User: The target is a Cupin type-2 domain-containing protein from Bacillota: MQVVTVNKIRKEDRPGITMKTIFDESIIEGGRTMMGTVSIPAGARIPIEGFGAHEQDEYGLVLKGSILTMSGGKEYRVSSGQATFIPRGEEHWAYNDGQEDCEIVWILVNR

The starting antibody Fv, numbered sequentially along each chain, is: VH: QVQLVQSGAEVKKPGASVKVSCKASGYIFKFLFINWMRQAPGQGLEWMGWIVAADGETTYADKFQGRVTFTLDTSISTAYMELSRLRSDDTAVYYCARLRQSLFFQPTADIWGQGTLVTVSS VL: DVVMTQSPLSLPVTLGQPASISCRSSQSVSWSKGYTGLHWYLQKPGQSPQLLIYEASKRFSGVPDRFSGSGSGTDFTLKISRVEAEDVGVYYCMQNLKTPFTFGQGTKLEIK

Folding the sequences together gives this model.
């Protein structure tokens, strides 16, 4: 078992959001799964316009706050205690229209 | 329709300061992350840092720390880069560029201003 | 700092022929198998840089399919399958995985 203290992980060198990778695919030979956290500040939209997509399946769990998202042509509000699944290639955006940071645990899986 | 328009060329003496403007149009300004780069004549590109339009958060490359300041005027959708204590080797074209934010991917500079030539000569 | 090294620095090419540009980083710029913080820009004469390829292999909107990118870890390649006159300029690789973000020295592509 490996135990990691998330508060001791350095965030990615990027503006705005606080992105941390806890475990990447290299934790085991032939690994296909990544796990991390993100904090999305109030007023942030990702991407700033249009849609994003990625080749991994995405699992998410909102720990704090809420996020407005458009995914697969449908709009959702995802709040604390709710989980999401976005299949690979599905176009989506996220927007924190609330007043506090939105904190999410994410898992990416390569198929 | 999305544009970054920079201020005009400037000639400065060593020891002076320069302030380059970058006006954004076609965007919701507070969503922008503005990247600053420079390119000395006949040389490659050099990253100077970024500013977050929403809250003014800045990151400066170590080489420029203490000499460069990024600021905003949100009322006119404009970012500024000020470089102080100019030297002849600060002669360069200075660019602003928007960073396209993606959740799992690092931001990339996708739209660039036209550049501002700053010439430092005695 | 992550040092980006391009090869060649000067690339004369005959119209219609393929071209290949190499970029090597001093540290891995691959974050995971699905993301690479390596991007390619073209600066045409007298213009600002424009994004060609992002995340090693993804063509930016409006970029012709004769441009392709490949590589992972520390070794990357930009290929042009058939060089056209409009492809003249300086090509830069750039990493944005770690600050300071850094560029390669540039590769000047010219028609011979």
């Amino acid at each position: 078992m490996q135990v990691v203290t998330v508060n001791k992980i350095r965030k990615e060198d990027r503006p705005g959001i606080t992105m941390k990778t806890i475990f990447d695919e290299s934790i085991i030979e032939g690994g296909r799964t990544m796990m991390g956290t993100v904090s999305i500040p109030a007023g942030a939209r990702i991407p700033i316009e249009g849609f994003g997509a990625h080749e991994q399946d995405e699992y998410g769990l909102v720990l704090k706050g809420s996020i407005l998202t458009m995914s697969g042509g449908k709009e959702y509000r995802v709040s604390s205690g709710q989980a999401t699944f976005i299949p690979r290639g599905e176009e989506h955006w996220a927007y924190n229209d609330g007043q506090e940071d939105c904190e999410i645990v994410w898992i990416l899986v390569n198929r | 329709q999305v544009q970054l328009v920079q201020s005009g060329a400037e000639v400065k003496k060593p020891g002076a300061s320069v302030k380059v403007s970058c006006k954004a149009s076609g965007y919701i300004f507070k969503f922008l992350f503005i990247n600053w780069m420079r390119q000395a004549p006949g040389q490659g590109l050099e990253w100077m840092g970024w500013i977050v339009a929403a809250d003014g958060e800045t990151t400066y490359a170590d080489k420029f720390q203490g000499r460069v300041t990024f600021t905003l005027d949100t009322s006119i959708s404009t970012a500024y880069m000020e470089l102080s204590r100019l030297r002849s080797d600060d002669t360069a074209v200075y660019y602003c560029a928007r960073l396209r934010q993606s959740l799992f991917f690092q931001p990339t500079a996708d739209i660039w201003g036209q550049g501002t030539l700053v010439t430092v000569s005695s | 700092d992550v040092v980006m090294t391009q090869s060649p620095l000067s690339l004369p090419v005959t119209l219609g022929q393929p071209a290949s540009i190499s970029c090597r980083s001093s540290q891995s710029v691959s974050w995971s198998k699905g993301y690479t913080g390596l991007h390619w820009y073209l600066q045409k004469p007298g213009q600002s840089p424009q994004l060609l390829i992002y995340e090693a292999s993804k063509r930016f909107s409006g970029v012709p399919d004769r441009f392709s990118g490949s590589g992972s870890g520390t070794d990357f390649t930009l290929k042009i399958s058939r060089v056209e006159a409009e492809d003249v300029g300086v090509y830069y690789c750039m990493q944005n995985l770690k600050t300071p973000f850094t560029f390669g020295q540039g590769t000047k592509l010219e028609i011979k």

Model: All structures and all shifts in binding here are computed predictions, and none is confirmed by measurement.

User: What does VH W50I, in CDR-H2, do?

Model: Predicted affinity decreases, so the starting design remains the baseline. VH W50 lies against target R14 and P15, and the smaller isoleucine probably cannot cover them as the flat ring does. That is an inference, since the variant has no reliable modelled pose.

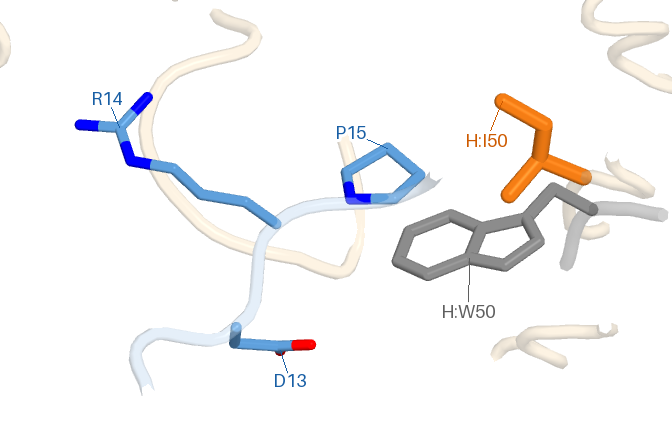
VH W50I is shown by target D13, R14 and P15, with the old side chain gray, the new one orange and target residues blue. These views use one predicted model apiece and draw its polar contacts as dashes; the discussion ignores those that don't recur across predictions.

User: What about VH R100I, L103Y and F104I together in CDR-H3?

Model: The trio scores below the baseline and is dropped. Originally, VH R100 only grazes target F51, while VH L103 meets target M19 and I46 and hydrogen-bonds through its backbone to target R14. VH F104 sits among target M19, H54, E58, W106 and L108. Disturbing that packing may be costly, but the new pose is uncertain and no replacement can be singled out.

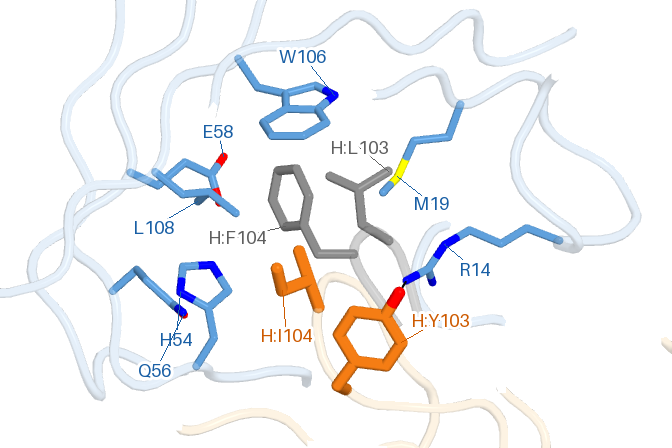
VH F104I and L103Y are shown with target R14, M19, H54, E58, W106 and L108.

User: And VL G34S, in CDR-L1?

Model: Predicted affinity increases, and this becomes the baseline. The glycine has no stable contact, whereas serine brushes target Q56 and N110, polar neighbours that suit a hydroxyl. Elsewhere, VH Y27 gains packing with target E49, VH V52 with target G16, and the VH F104 backbone bonds to target R14. VH P107 leaves target R14, and VL W31 leaves target E12. The benefit may come from this wider resettling.

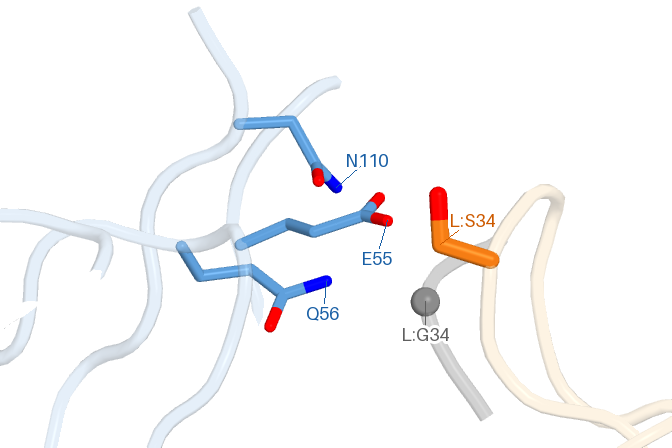
VL G34S is shown beside target E55, Q56 and N110.

User: How does VH W50D fare?

Model: It scores far below the baseline, so tryptophan stays. No dependable pose emerges. Aspartate might seem a partner for target R14, but the result suggests that covering R14 and P15 matters more than offering an opposite charge.

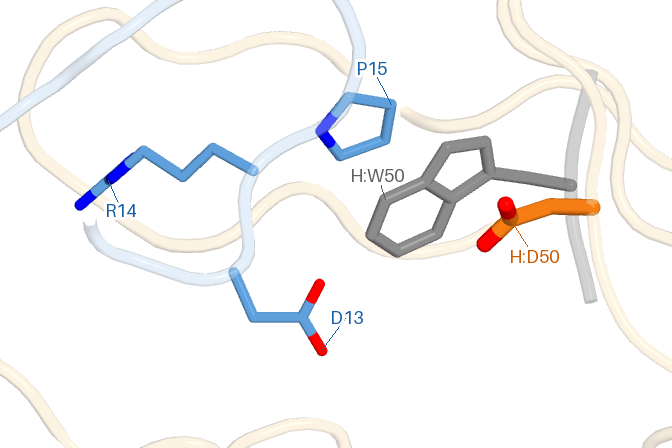
VH W50D is shown with target D13, R14 and P15.

User: What happens with VH L103Y alone?

Model: Predicted affinity is essentially unchanged, and leucine is retained. Tyrosine keeps the packing with target V38 and I46 but loses target M19 and the backbone bond to target R14. The site apparently tolerates a larger residue. This hints that VH R100I or F104I drives the earlier trio's decline, although the baseline differs.

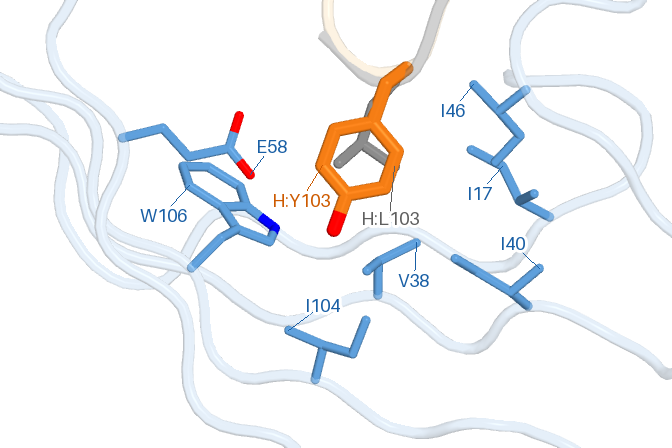
VH L103Y is shown among target I17, V38, I40, I46 and W106.

User: And VH W50V?

Model: Predicted affinity decreases sharply, and the replacement is discarded. The variant cannot be placed with confidence. With isoleucine and aspartate also scoring lower, target R14 and P15 seem to favor a broad aromatic face that a small hydrophobic side chain cannot supply.

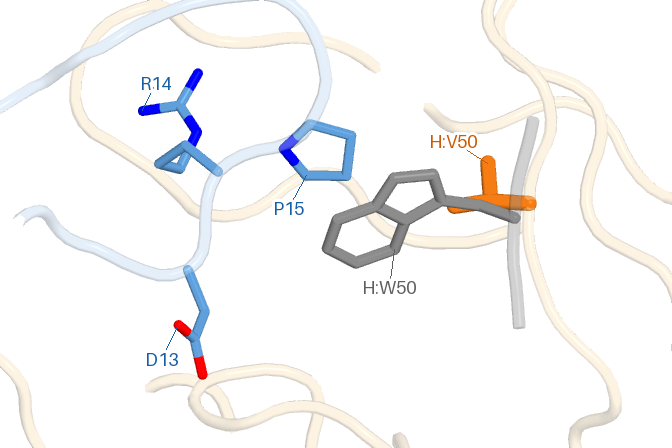
VH W50V is shown near target D13, R14 and P15.

User: What does a round combining VH F31Q, Q101Y and F104Y give?

Model: It scores far below the baseline, which stands. Beforehand, VH F31 in CDR-H1 rests on target R45 and Y95, VH Q101 bonds to the backbone of target P15, and VH F104 fills the pocket around target W106. With all three altered and no trustworthy pose, the cause is unresolved.

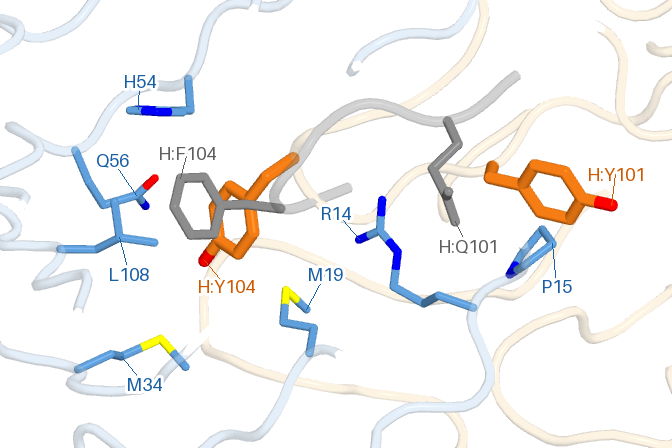
VH F104Y and Q101Y are shown with target R14, P15, M19, H54 and L108.

User: What about VH A54L, in CDR-H2?

Model: This scores above the baseline and is carried forward. Alanine makes no lasting contact, while leucine reaches target G43 and A44. Those small residues probably leave room for a longer nonpolar side chain to lie against the strand.

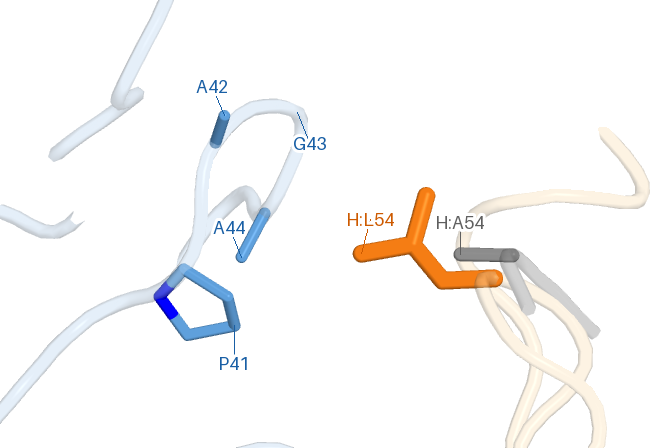
VH A54L is shown beside target P41, A42, G43 and A44.

User: And VH F105G, in CDR-H3?

Model: Predicted affinity increases, so glycine joins the baseline. The phenylalanine's only steady contact at this stage is a backbone hydrogen bond to target R14, which glycine preserves. VH R100 also gains bonds to the backbone of target E49 and F51. Removing a little-used ring may let the loop settle more favorably.

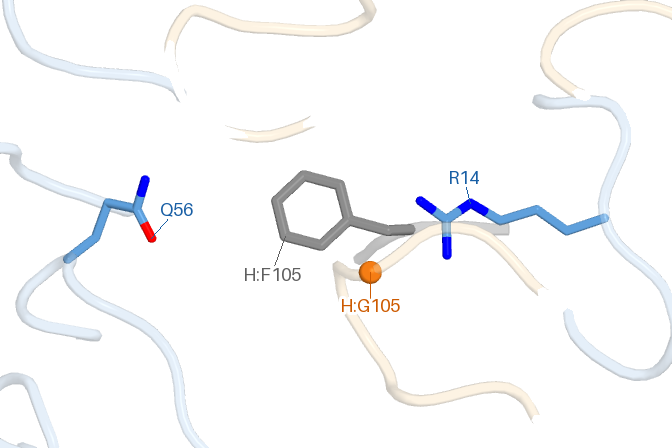
VH F105G is shown with target R14 and Q56.

User: How does VL Y35T, in CDR-L1, compare?

Model: It scores above the baseline and is kept. Tyrosine bonds to target Q56 and packs against it and target L108, whereas threonine only skims Q56. However, VL W31 now reaches target L108, and the VL K33 backbone bonds to target E25. The smaller residue may let its neighbours fit better, outweighing the loss of VL W31's contact with target E12 and VH F104's backbone bond to target R14.

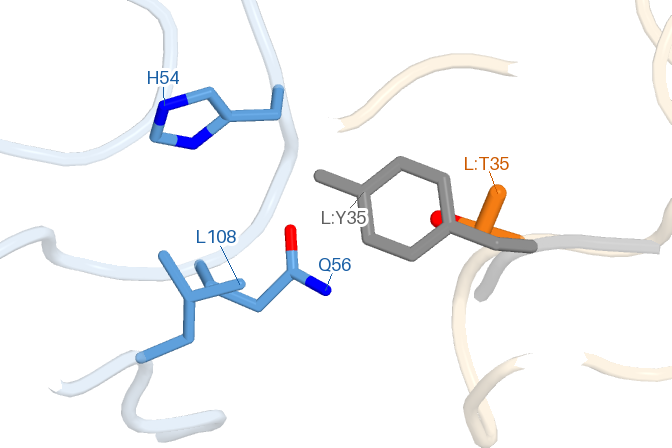
VL Y35T is shown near target H54, Q56 and L108.

User: What does VH F31L do?

Model: It scores about level with the baseline, and phenylalanine stays. Leucine holds on to target R45 but gives up target I48 and Y95, suggesting that the ring's extra reach contributes little.

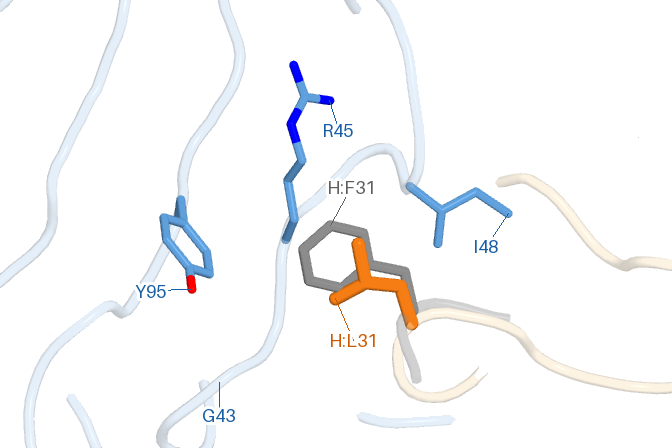
VH F31L is shown with target G43, R45, I48 and Y95.

User: And VH Y27R, also in CDR-H1?

Model: Predicted affinity hardly moves, so the baseline holds. Tyrosine lies against target I48 and E49 and bonds to their backbone. Arginine finds no stable partner, despite E49's negative charge. VH I28 picks up packing with target E49, which may compensate.

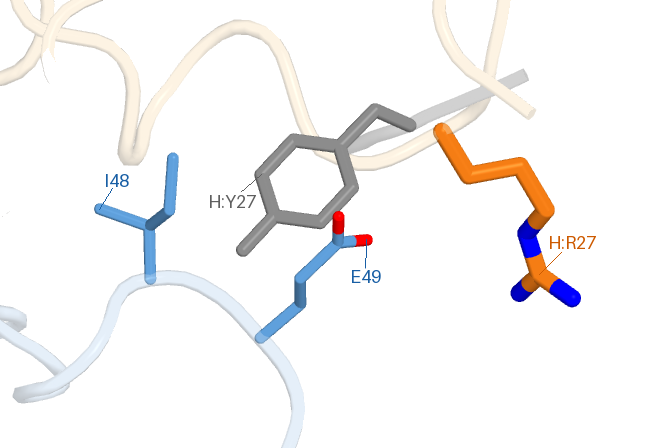
VH Y27R is shown beside target I48 and E49.

User: What about VH F104Y with VL L97Y and K98H in CDR-L3?

Model: Predicted affinity decreases greatly, and none is kept. VH Y104 retains the pocket contacts and adds a hydrogen bond to target E58. Both VL positions touch target D13 only lightly, before and after. Elsewhere, VL W31 loses target E12 and M19, and VH Q101 loses its packing with target P15. Burying a hydroxyl could cost more than its bond repays, and both rounds containing VH F104Y score far lower, but neither isolates it.

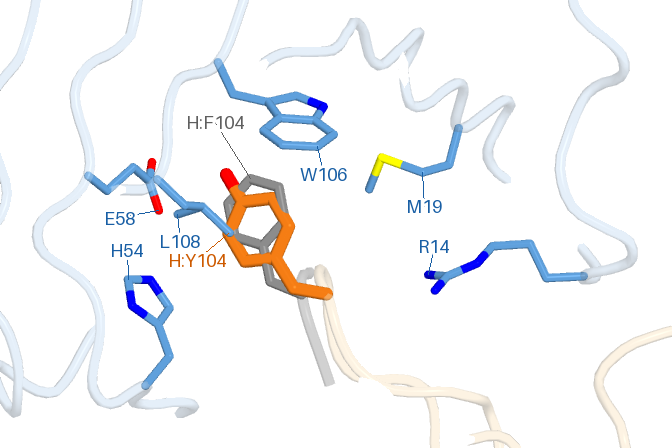
VH F104Y is shown among target M19, H54, E58, W106 and L108.

User: How does VL S34R fare?

Model: It scores roughly the same as the baseline, and serine remains. Arginine trades a hydrogen bond with target N110 for a salt bridge to target E12 and packing with target M34 and L108. It also approaches the positive target R14, while VL W31 loses target M19 and M34. These gains and costs plausibly cancel.

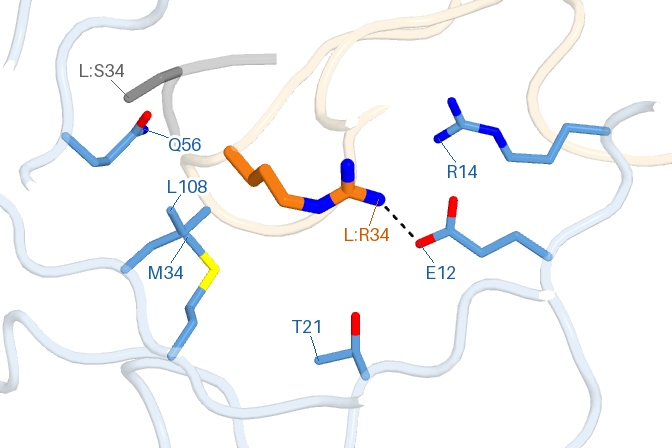
VL S34R is shown with target E12, R14, M34 and L108, with the old binder laid onto the new pose.

User: And VH F104T?

Model: This scores below the baseline and is set aside. Threonine still meets target H54 and L108 and gains a backbone bond to target R14, but no longer reaches target M19, E58 or W106. The pocket appears to need a larger side chain to fill it.

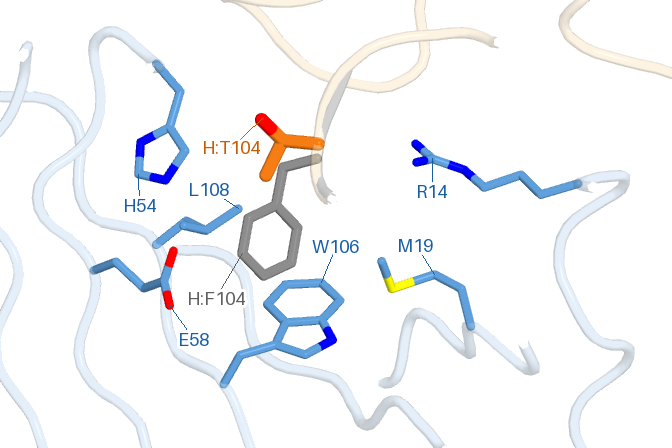
VH F104T is shown with target R14, M19, H54, E58, W106 and L108.

User: What comes of VH F33I and Q101F with VL N96S?

Model: Predicted affinity increases, and all three enter the baseline. VH F101 exchanges glutamine's bond to the target P15 backbone for broader packing across target R14, P15, I17 and I46. In CDR-H1, VH I33 keeps target P15 but releases target G16 and I48, and VH R100 picks up I48. In CDR-L3, VL S96 loses a faint contact with target D13. The new ring suits a largely nonpolar patch, but the credit belongs to the combination.

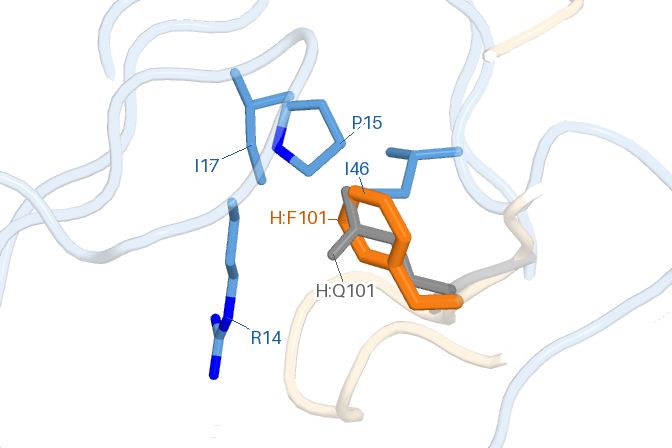
VH Q101F is shown with target R14, P15, I17 and I46.

User: Which design ranks highest overall?

Model: The one carrying VH F33I, A54L, Q101F and F105G with VL G34S, Y35T and N96S. It scores far above the start, and its interface is predicted with confidence.

Its sequence is: VH: QVQLVQSGAEVKKPGASVKVSCKASGYIFKFLIINWMRQAPGQGLEWMGWIVALDGETTYADKFQGRVTFTLDTSISTAYMELSRLRSDDTAVYYCARLRFSLFGQPTADIWGQGTLVTVSS VL: DVVMTQSPLSLPVTLGQPASISCRSSQSVSWSKSTTGLHWYLQKPGQSPQLLIYEASKRFSGVPDRFSGSGSGTDFTLKISRVEAEDVGVYYCMQSLKTPFTFGQGTKLEIK

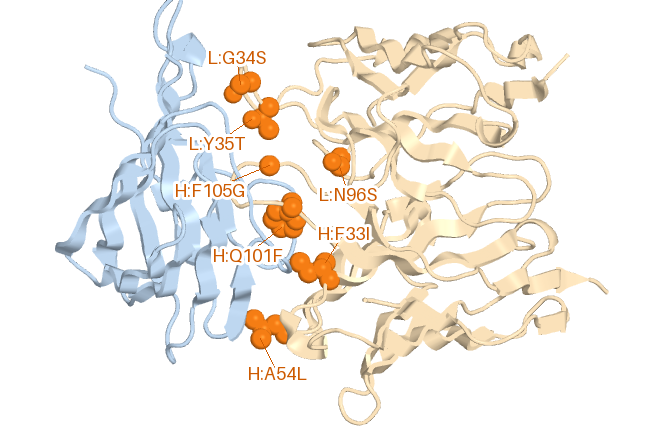
The whole complex is shown with the target pale blue, the binder pale orange and side chains that differ from the start as orange spheres.

User: What does this target want from a binder?

Model: The predictions favor two aromatic anchors: tryptophan at VH 50 over target R14 and P15, and phenylalanine at VH 104 in the pocket of target M19, H54, E58, W106 and L108. Nonpolar packing extends from these, with VH L103 at target M19 and I46, VH L54 at target G43 and A44, and, as part of a combination, VH F101 at target I17. Backbone bonds from CDR-H3 hold target R14, and VH R98 pairs with target E49.

Small residues are favored at VH 105 and VL 35, and serine over glycine at VL 34, while VH 27, 31 and 103 tolerate the single replacements tried. The predictions argue against shrinking either anchor and, less certainly, against a hydroxyl on the VH 104 ring. An added hydrogen bond or salt bridge does not by itself ensure higher predicted affinity.